What a nanobody needs to hold the toxin YoeB: a walk through computed variants

The target is YoeB, a bacterial toxin from a toxin-antitoxin pair, here in a version from a candidate phylum. The binder is a nanobody, and both chains are numbered sequentially as shown.

Target sequence: MINKIFTSPEVNKYLEKHNLIQYFKKSVQKLKNEQNTGLDFKKREPKSLNIWSFRITKKYRAWCKRENDILKIYLIDDHQ

Starting nanobody, the first parent sequence: EVQLVESGGGLVQAGGSLRLSCVASGITHRPIVRAWYRQPPGNERDWVATILGVLIFYADSVKGRFTVSRDNAKNTLYLQMNSLEPEDTATYYCWDYSREIWGQGTLVTVSS

In silico complex, binder last:
């Protein structure tokens, strides 16, 4: 269960520049409610690093480290 | 189409150094989420290092000897390998997490 989300200043600027803030908030709300359908919330290799990703939109993903119920978001990318 | 191309491999004596490059075609000025892996002859691919934005992680076997760096303007990830040992012999591959693609690999041979 994810209870807290932290974003870096670089991530915040990226979300603003690309008009993603509302989409990001919606994805975070789904994660906090354990409603992960459509988010493609998955742990990336190697599993020991606790690197996770989830969709913000069809085009954009958030990349984070997970520490228990906390997600620390380090970057957003365009994977198309 | 995005492709990854590794280069810089070769034959080197133990204790030597090599610098590998991984160039991504068709992309500019993107955050880099990539990894280096290596496949020793007759073995599975082993994780070497991962870069996640400003964060860089290394396998214990290469910490202190290998360094990852990047040039975002050239869409290039580097692997500086120092104090090479024969067990570092492998084909080194670049992996892009976002597109889930591998490069073709570059062979590194470390002789005693």

The site on YoeB is mostly strand: Ile51, Arg61, Trp63, Cys64, Lys65, Tyr74, Leu75, Asp77 and Asp78. Leu49 adds a helical edge, and Lys42, Arg44, Glu45, Pro46 and His79 sit in loops. It therefore mixes greasy, positive and negative patches.

Structures and outcomes alike come from computation on the modelled interface, not from any experiment. Each variant is compared with the current parent sequence, and its swaps are kept only if it is predicted to bind better.

1. Q: Tyr97, in CDR3, packs against the target's Arg44, Glu45 and Trp63, and its side chain hydrogen-bonds to the backbone of Glu45. What does Tyr97Phe do?
A: It is predicted to bind far worse. Phe97 still packs on Arg44 and Trp63, but the contacts with Glu45 are gone. The likely reason is the missing hydroxyl, the only group this swap removes.

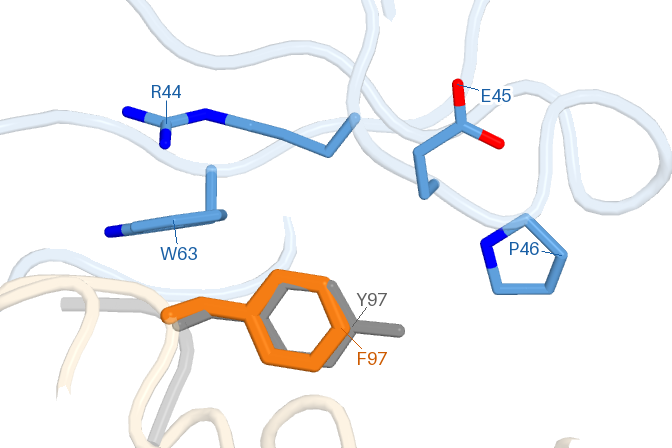
Tyr97Phe, with the old side chain gray, the new one orange and target residues Arg44, Glu45, Pro46 and Trp63 blue. Throughout, dashed lines are the polar contacts of just the one model drawn; only those that persist from model to model count as bonds in the text.

2. Q: In CDR1, Arg30 forms a salt bridge with the target's Asp78; in CDR3, Ser98 hydrogen-bonds to Asp77. What happens with Arg30Leu and Ser98Asp together?
A: The predicted effect is strongly negative. The model no longer settles on a reliable placement, so new contacts can't be read. Charge offers a plausible reason: one swap removes a positive partner for Asp78, while the other brings a negative group towards Asp77.

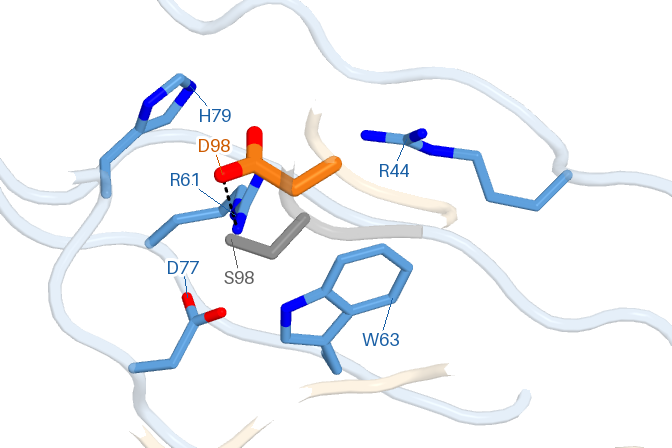
Ser98Asp beside target residues Arg44, Arg61, Trp63, Asp77 and His79.

3. Q: Arg99, in CDR3, reaches the backbone of the target's Asp78 with a side-chain hydrogen bond. What if Arg99Gly removes that side chain?
A: This variant is a poorer predicted binder. Gly99 makes only marginal contact with His79. With no side chain, glycine can't replace the lost hydrogen bond, which probably accounts for the drop.

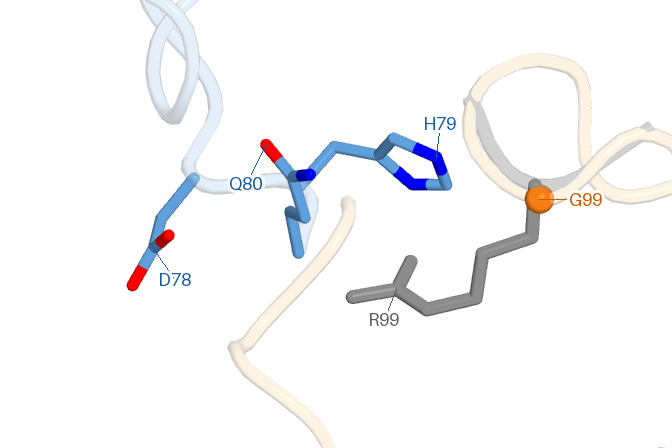
Arg99Gly beside target residues Asp78, His79 and Gln80.

4. Q: Ser98 returns, this time alone, with its hydrogen bond to the target's Asp77. Can the larger Ser98His do more there?
A: It is predicted to bind worse, even though His98 keeps the Asp77 bond and adds packing on Arg61, Trp63, Asp77 and His79. Elsewhere, the binder's Val33 loses Leu75. The contact gains don't explain the result; the larger ring may simply fit less well than serine.

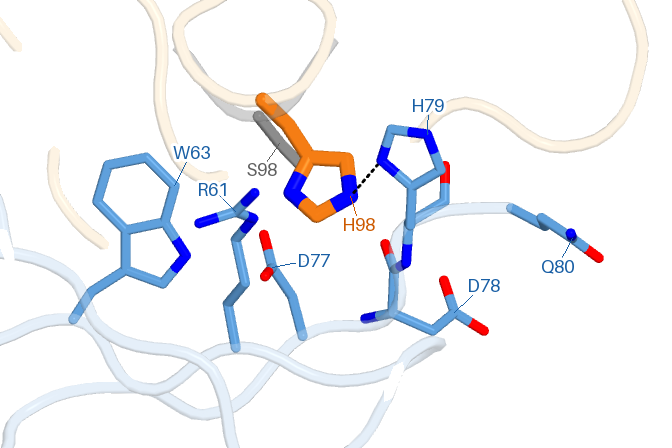
Ser98His beside target residues Arg61, Trp63, Asp77, Asp78, His79 and Gln80.

5. Q: Three swaps come together: Arg30Lys, at the salt bridge with Asp78; Val33Lys, in CDR1, where valine packs on the target's Trp63 and Leu75; and Gly53Gln, in CDR2, where glycine only grazes Leu75. How does the set fare?
A: Much worse, by prediction. Lys33 does gain a salt bridge with Asp77 while still packing on Trp63 and Leu75, but Lys30 holds nothing steadily and Gln53 adds nothing. Ser98 also loses its bond to Asp77. Perhaps a charged chain suits the greasy ground under position 33 poorly, though the three effects can't be separated.

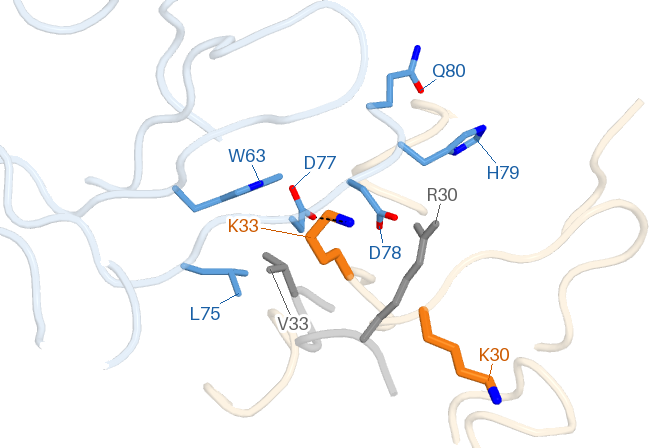
Val33Lys and Arg30Lys beside target residues Trp63, Leu75, Asp77, Asp78, His79 and Gln80.

6. Q: Phe57, in CDR2, packs on the target's Leu49, Ile51 and Lys65. Would Phe57Asp, with a charge to offer Lys65, serve better?
A: The predicted effect is negative. Asp57 does form the salt bridge with Lys65 and still touches Leu49, but it loses Ile51. The new charge pairing apparently doesn't repay the loss of a large aromatic surface.

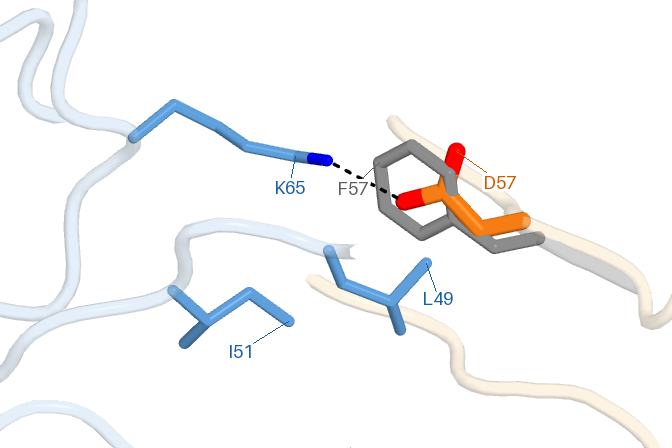
Phe57Asp beside target residues Leu49, Ile51 and Lys65.

7. Q: Tyr97 packs on Arg44, Glu45 and Trp63, while its CDR3 neighbor Glu100 forms salt bridges with the target's Lys42 and Arg44. What follows from Tyr97Arg plus Glu100Gln?
A: The variant is a far poorer predicted binder, with no dependable placement in the model. Both swaps work against the local charge: one adds a positive group near Lys42 and Arg44, and the other removes the negative group facing them. Their shares remain unknown.

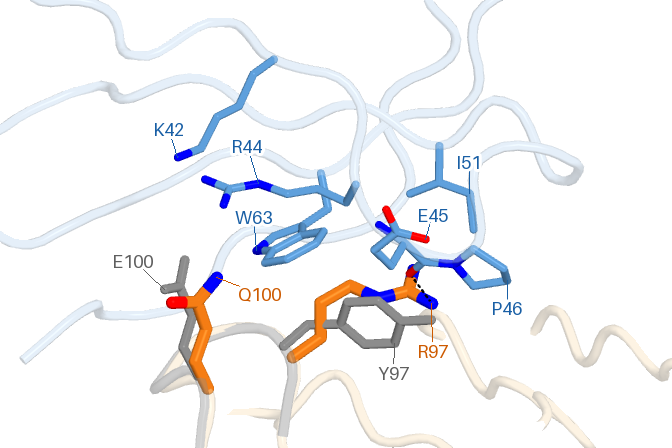
Tyr97Arg and Glu100Gln beside target residues Lys42, Arg44, Glu45, Pro46, Ile51 and Trp63.

8. Q: Val33 packs on Trp63 and Leu75, and Phe57 on Leu49, Ile51 and Lys65. What do the conservative swaps Val33Leu and Phe57Tyr do as a pair?
A: Almost nothing: predicted binding is about level, and the parent sequence stays. Leu33 adds contact with Asp77. Tyr57 gains a hydrogen bond to Lys65 but gives up Ile51, and Tyr97 loses packing on Arg44 and Glu45. Both swaps preserve the general character of their side chains, which may be why gains and losses roughly cancel.

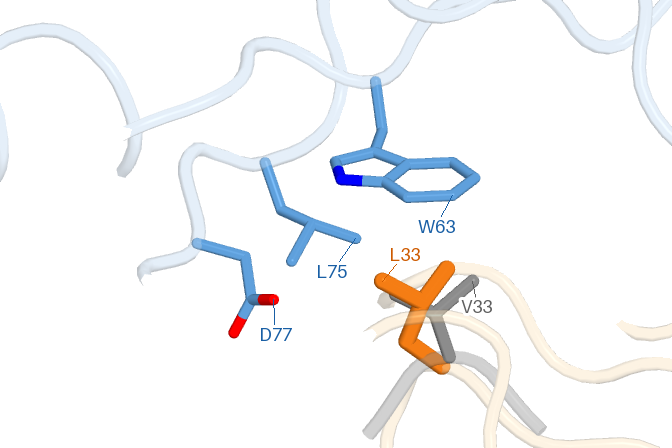
Val33Leu beside target residues Trp63, Leu75 and Asp77.

9. Q: Pro31, in CDR1, packs on the target's Leu75. What does Pro31Met change?
A: It is predicted to bind better, so Met31 enters the parent sequence. Met31 still packs on Leu75, and Val54 now reaches Tyr74, although Leu52 loses Leu75 and Glu100 loses Lys42. The contact list doesn't clearly explain the gain; a longer, flexible, greasy side chain may suit Leu75 better.

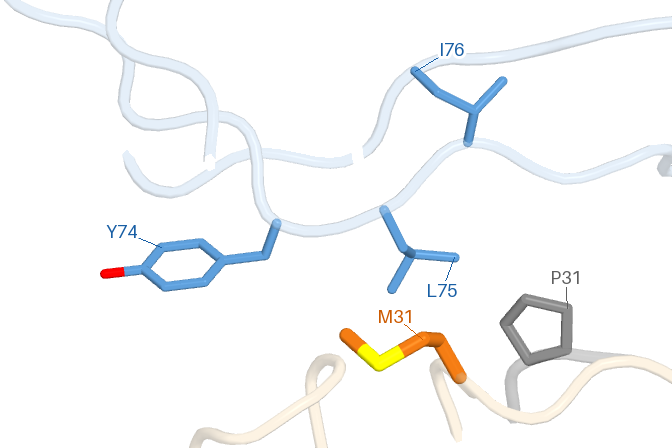
Pro31Met beside target residues Tyr74, Leu75 and Ile76.

10. Q: Leu55, in CDR2, packs on the target's Tyr74; Tyr97 and Ser98 keep their contacts with Glu45 and Asp77. What do Leu55Thr, Tyr97Leu and Ser98Ala do together?
A: Predicted binding falls sharply. Thr55 still touches Tyr74, but Leu97 packs only on Trp63, with its backbone bonded to Arg44, and Ala98 swaps the Asp77 bond for packing on Trp63. The loss of polar groups at 97 and 98 is a reasonable suspect, though nothing here isolates it.

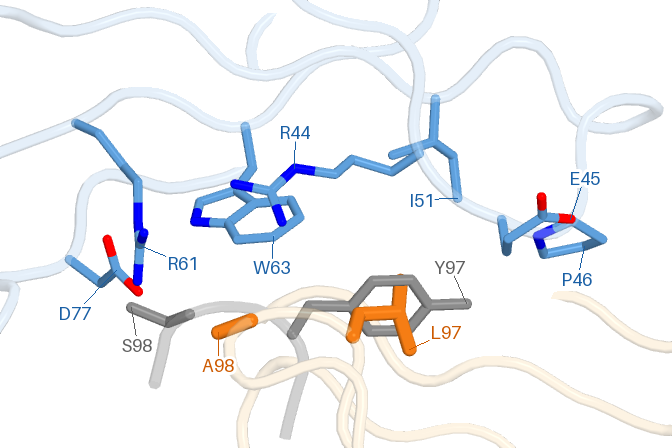
Tyr97Leu and Ser98Ala beside target residues Arg44, Glu45, Pro46, Ile51, Arg61, Trp63 and Asp77.

11. Q: The same CDR3 pair, still bonded to Glu45 and Asp77, now takes Tyr97Phe and Ser98Gly. Is shape enough without the side-chain polar groups?
A: Apparently not: this is a much poorer predicted binder. Phe97 packs on Arg44, Glu45 and Trp63 just as tyrosine does, and backbone bonds appear from 97 to Arg44 and from 98 to Arg61. Yet the side-chain bonds to Glu45 and Asp77 are lost, which probably matters more.

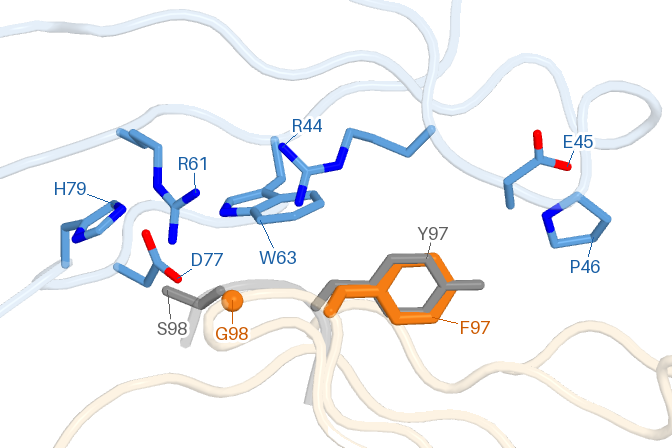
Tyr97Phe and Ser98Gly beside target residues Arg44, Glu45, Pro46, Arg61, Trp63, Asp77 and His79.

12. Q: In the current parent sequence, Arg99 bonds to the backbone of Asp78 and packs on His79, while Glu100 pairs with Arg44. What about Arg99Tyr with Glu100Asp?
A: The predicted effect is negative, and large. Tyr99 bonds to the backbone of His79 instead, and Asp100 keeps the salt bridge with Arg44. Since that bridge survives, the loss of arginine's positive charge near Asp78 is one possible cause, but the pair leaves it unproven.

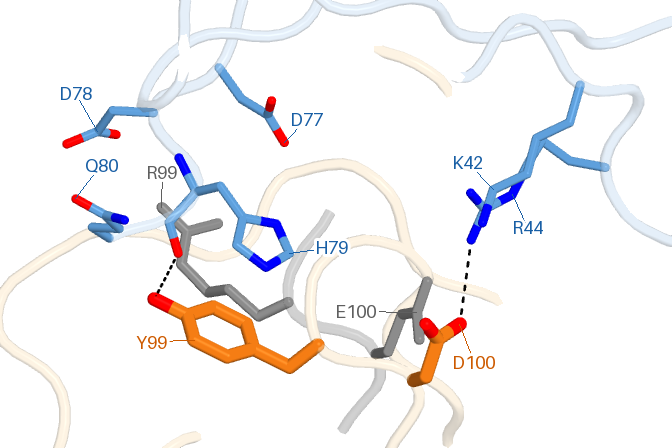
Arg99Tyr and Glu100Asp beside target residues Lys42, Arg44, Asp77, Asp78, His79 and Gln80.

13. Q: Leu55 packs on Tyr74, and Tyr97 holds Arg44, Glu45 and Trp63. What do Leu55Lys and Tyr97Asn do?
A: They are predicted to bind far worse together. Lys55 stays on Tyr74. Asn97 keeps a side-chain bond to the Glu45 backbone and still packs on Trp63, but no longer packs on Arg44 or Glu45. Asparagine lacks an aromatic ring, so the hydrogen bond alone may not be enough.

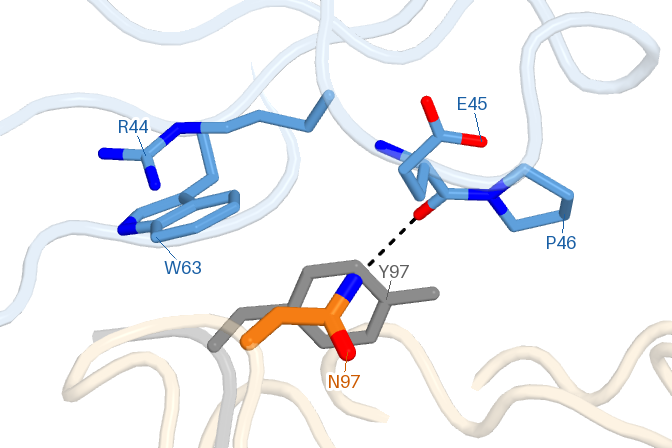
Tyr97Asn beside target residues Arg44, Glu45, Pro46 and Trp63.

14. Q: His29, in CDR1, packs on the target's Tyr14, Val33 on Trp63 and Leu75, and Phe57 on Leu49, Ile51 and Lys65. What comes of His29Thr, Val33Asn and Phe57Tyr?
A: A steep predicted loss. Thr29 has no lasting contact, Asn33 trades its packing for a hydrogen bond to Asp77, and Tyr57 keeps only Leu49. A polar side chain facing Trp63 and Leu75 is a likely weakness, but the other swaps may contribute.

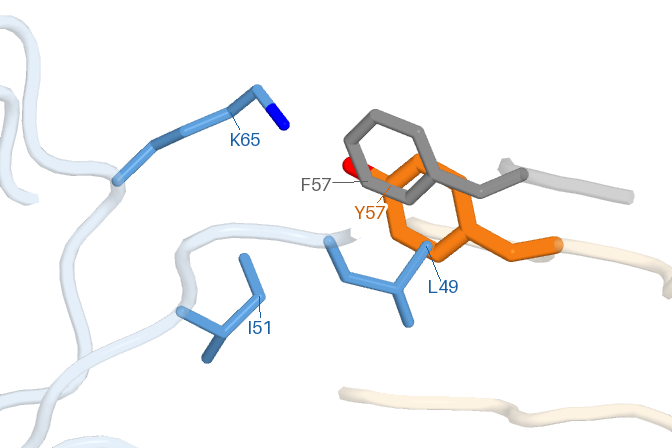
Phe57Tyr beside target residues Leu49, Ile51 and Lys65.

15. Q: Phe57 and Tyr97 hold their usual partners, Leu49, Ile51 and Lys65 for one, Arg44, Glu45 and Trp63 for the other. How does Phe57Tyr with Tyr97Leu turn out?
A: It is a far poorer predicted binder. Tyr57 keeps Leu49 and Lys65. Leu97 retains Trp63 and gains a backbone bond to Arg44, but loses the side-chain bond to Glu45. Leucine has neither ring nor hydroxyl, so position 97 is the likelier source of trouble.

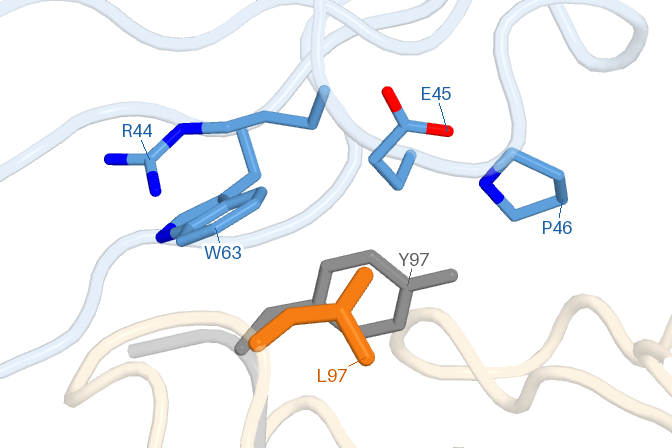
Tyr97Leu beside target residues Arg44, Glu45, Pro46 and Trp63.

16. Q: Arg30 no longer has a steady partner in the parent sequence, and Gly53 only skims Leu75. What do Arg30His and Gly53Val bring?
A: The predicted effect is positive, and both swaps join the parent sequence. His30 still has no steady contact, while Val53 packs on Tyr74 and Leu55 gains Lys65. Valine's added greasy surface is a sensible explanation, though histidine's share is untested.

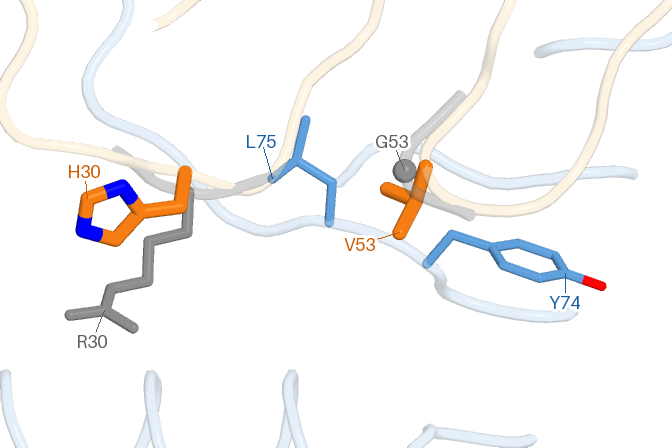
Gly53Val and Arg30His beside target residues Tyr74 and Leu75.

17. Q: Met31 packs on the target's Glu10 and Leu75, while its CDR1 neighbor Ile32 hardly meets Leu75. What if they become Met31Leu and Ile32Tyr?
A: Predicted binding is essentially unchanged, so neither is kept. Leu31 has no steady contact, but Tyr32 now packs on Leu75, as does Val53, while Val33 lets go of it. One greasy contact seems to stand in for another.

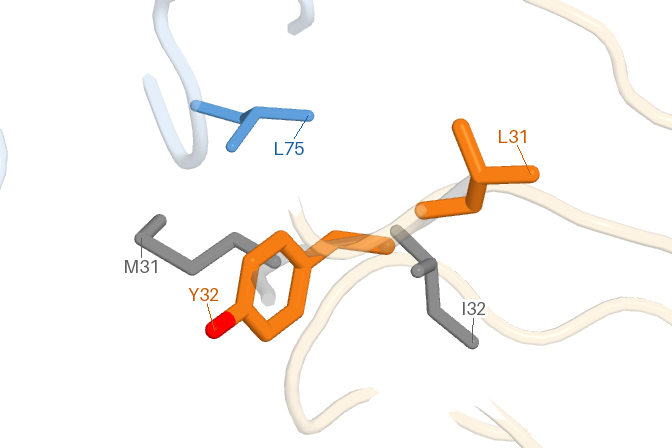
Met31Leu and Ile32Tyr beside target residue Leu75, with the old binder laid onto the new pose.

18. Q: Met31Leu and Ile32Tyr return, starting from the same contacts, joined by Arg34Ala in CDR1, where arginine has no steady target contact. Does the third swap matter?
A: This variant is predicted to bind better, and all three swaps enter the parent sequence. Tyr32 again takes over Leu75, Tyr97 packs on Glu45, and Ser98's backbone bonds to Arg61. Arg34Ala is the only difference from the previous variant, so it appears to tip the balance in this setting. Ala34 itself touches nothing, so the contacts don't say why.

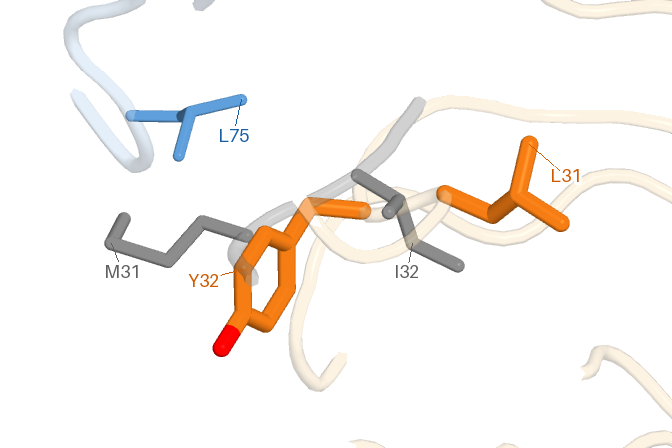
Met31Leu and Ile32Tyr beside target residue Leu75, with the old binder laid onto the new pose.

This last parent sequence is the overall best, with far better predicted binding than the starting nanobody. It carries His30, Leu31, Tyr32, Ala34 and Val53.

Final sequence: EVQLVESGGGLVQAGGSLRLSCVASGITHHLYVAAWYRQPPGNERDWVATILVVLIFYADSVKGRFTVSRDNAKNTLYLQMNSLEPEDTATYYCWDYSREIWGQGTLVTVSS

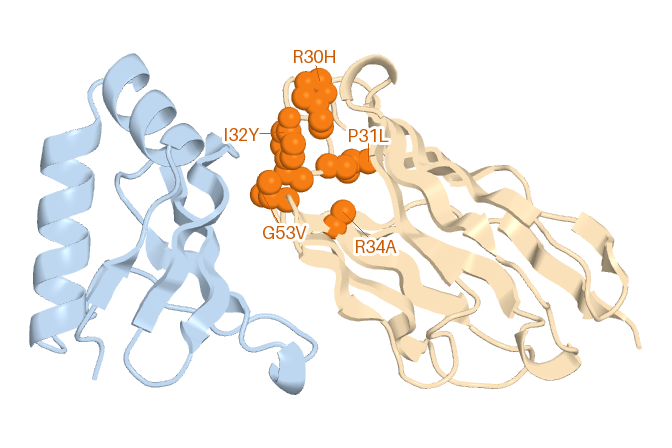
The whole final complex, with the target pale blue, the binder pale orange and side chains that differ from the start as orange spheres.

What does this target want from a binder? The predictions favor tyrosine at 97 most clearly: it combines a ring on Trp63 with a side-chain bond to Glu45, and every replacement, even phenylalanine alone, comes with a large predicted loss. They favor a small, polar serine at 98, beside Asp77 and Arg61. Histidine alone does worse there, and aspartate, alanine and glycine appear only in losing combinations.

An acidic residue at 100 suits Arg44, though its swaps were never tested alone. Arginine at 99 beats glycine, even if its bond to Asp78 is absent from the final model.

At 57, an aromatic side chain fits Leu49, Ile51 and Lys65 better than aspartate; tyrosine's standing is less certain. Position 33 seems to want a greasy side chain against Trp63, since lysine and asparagine appear only in losing sets. Around Tyr74 and Leu75, the predictions favor greasy or aromatic surface from 32 and 53, with alanine at 34 behind them. Position 30 remains unresolved.

What to avoid, on this evidence, is positive charge near Lys42 and Arg44, negative charge near Asp77, and trading broad packing for a single polar contact.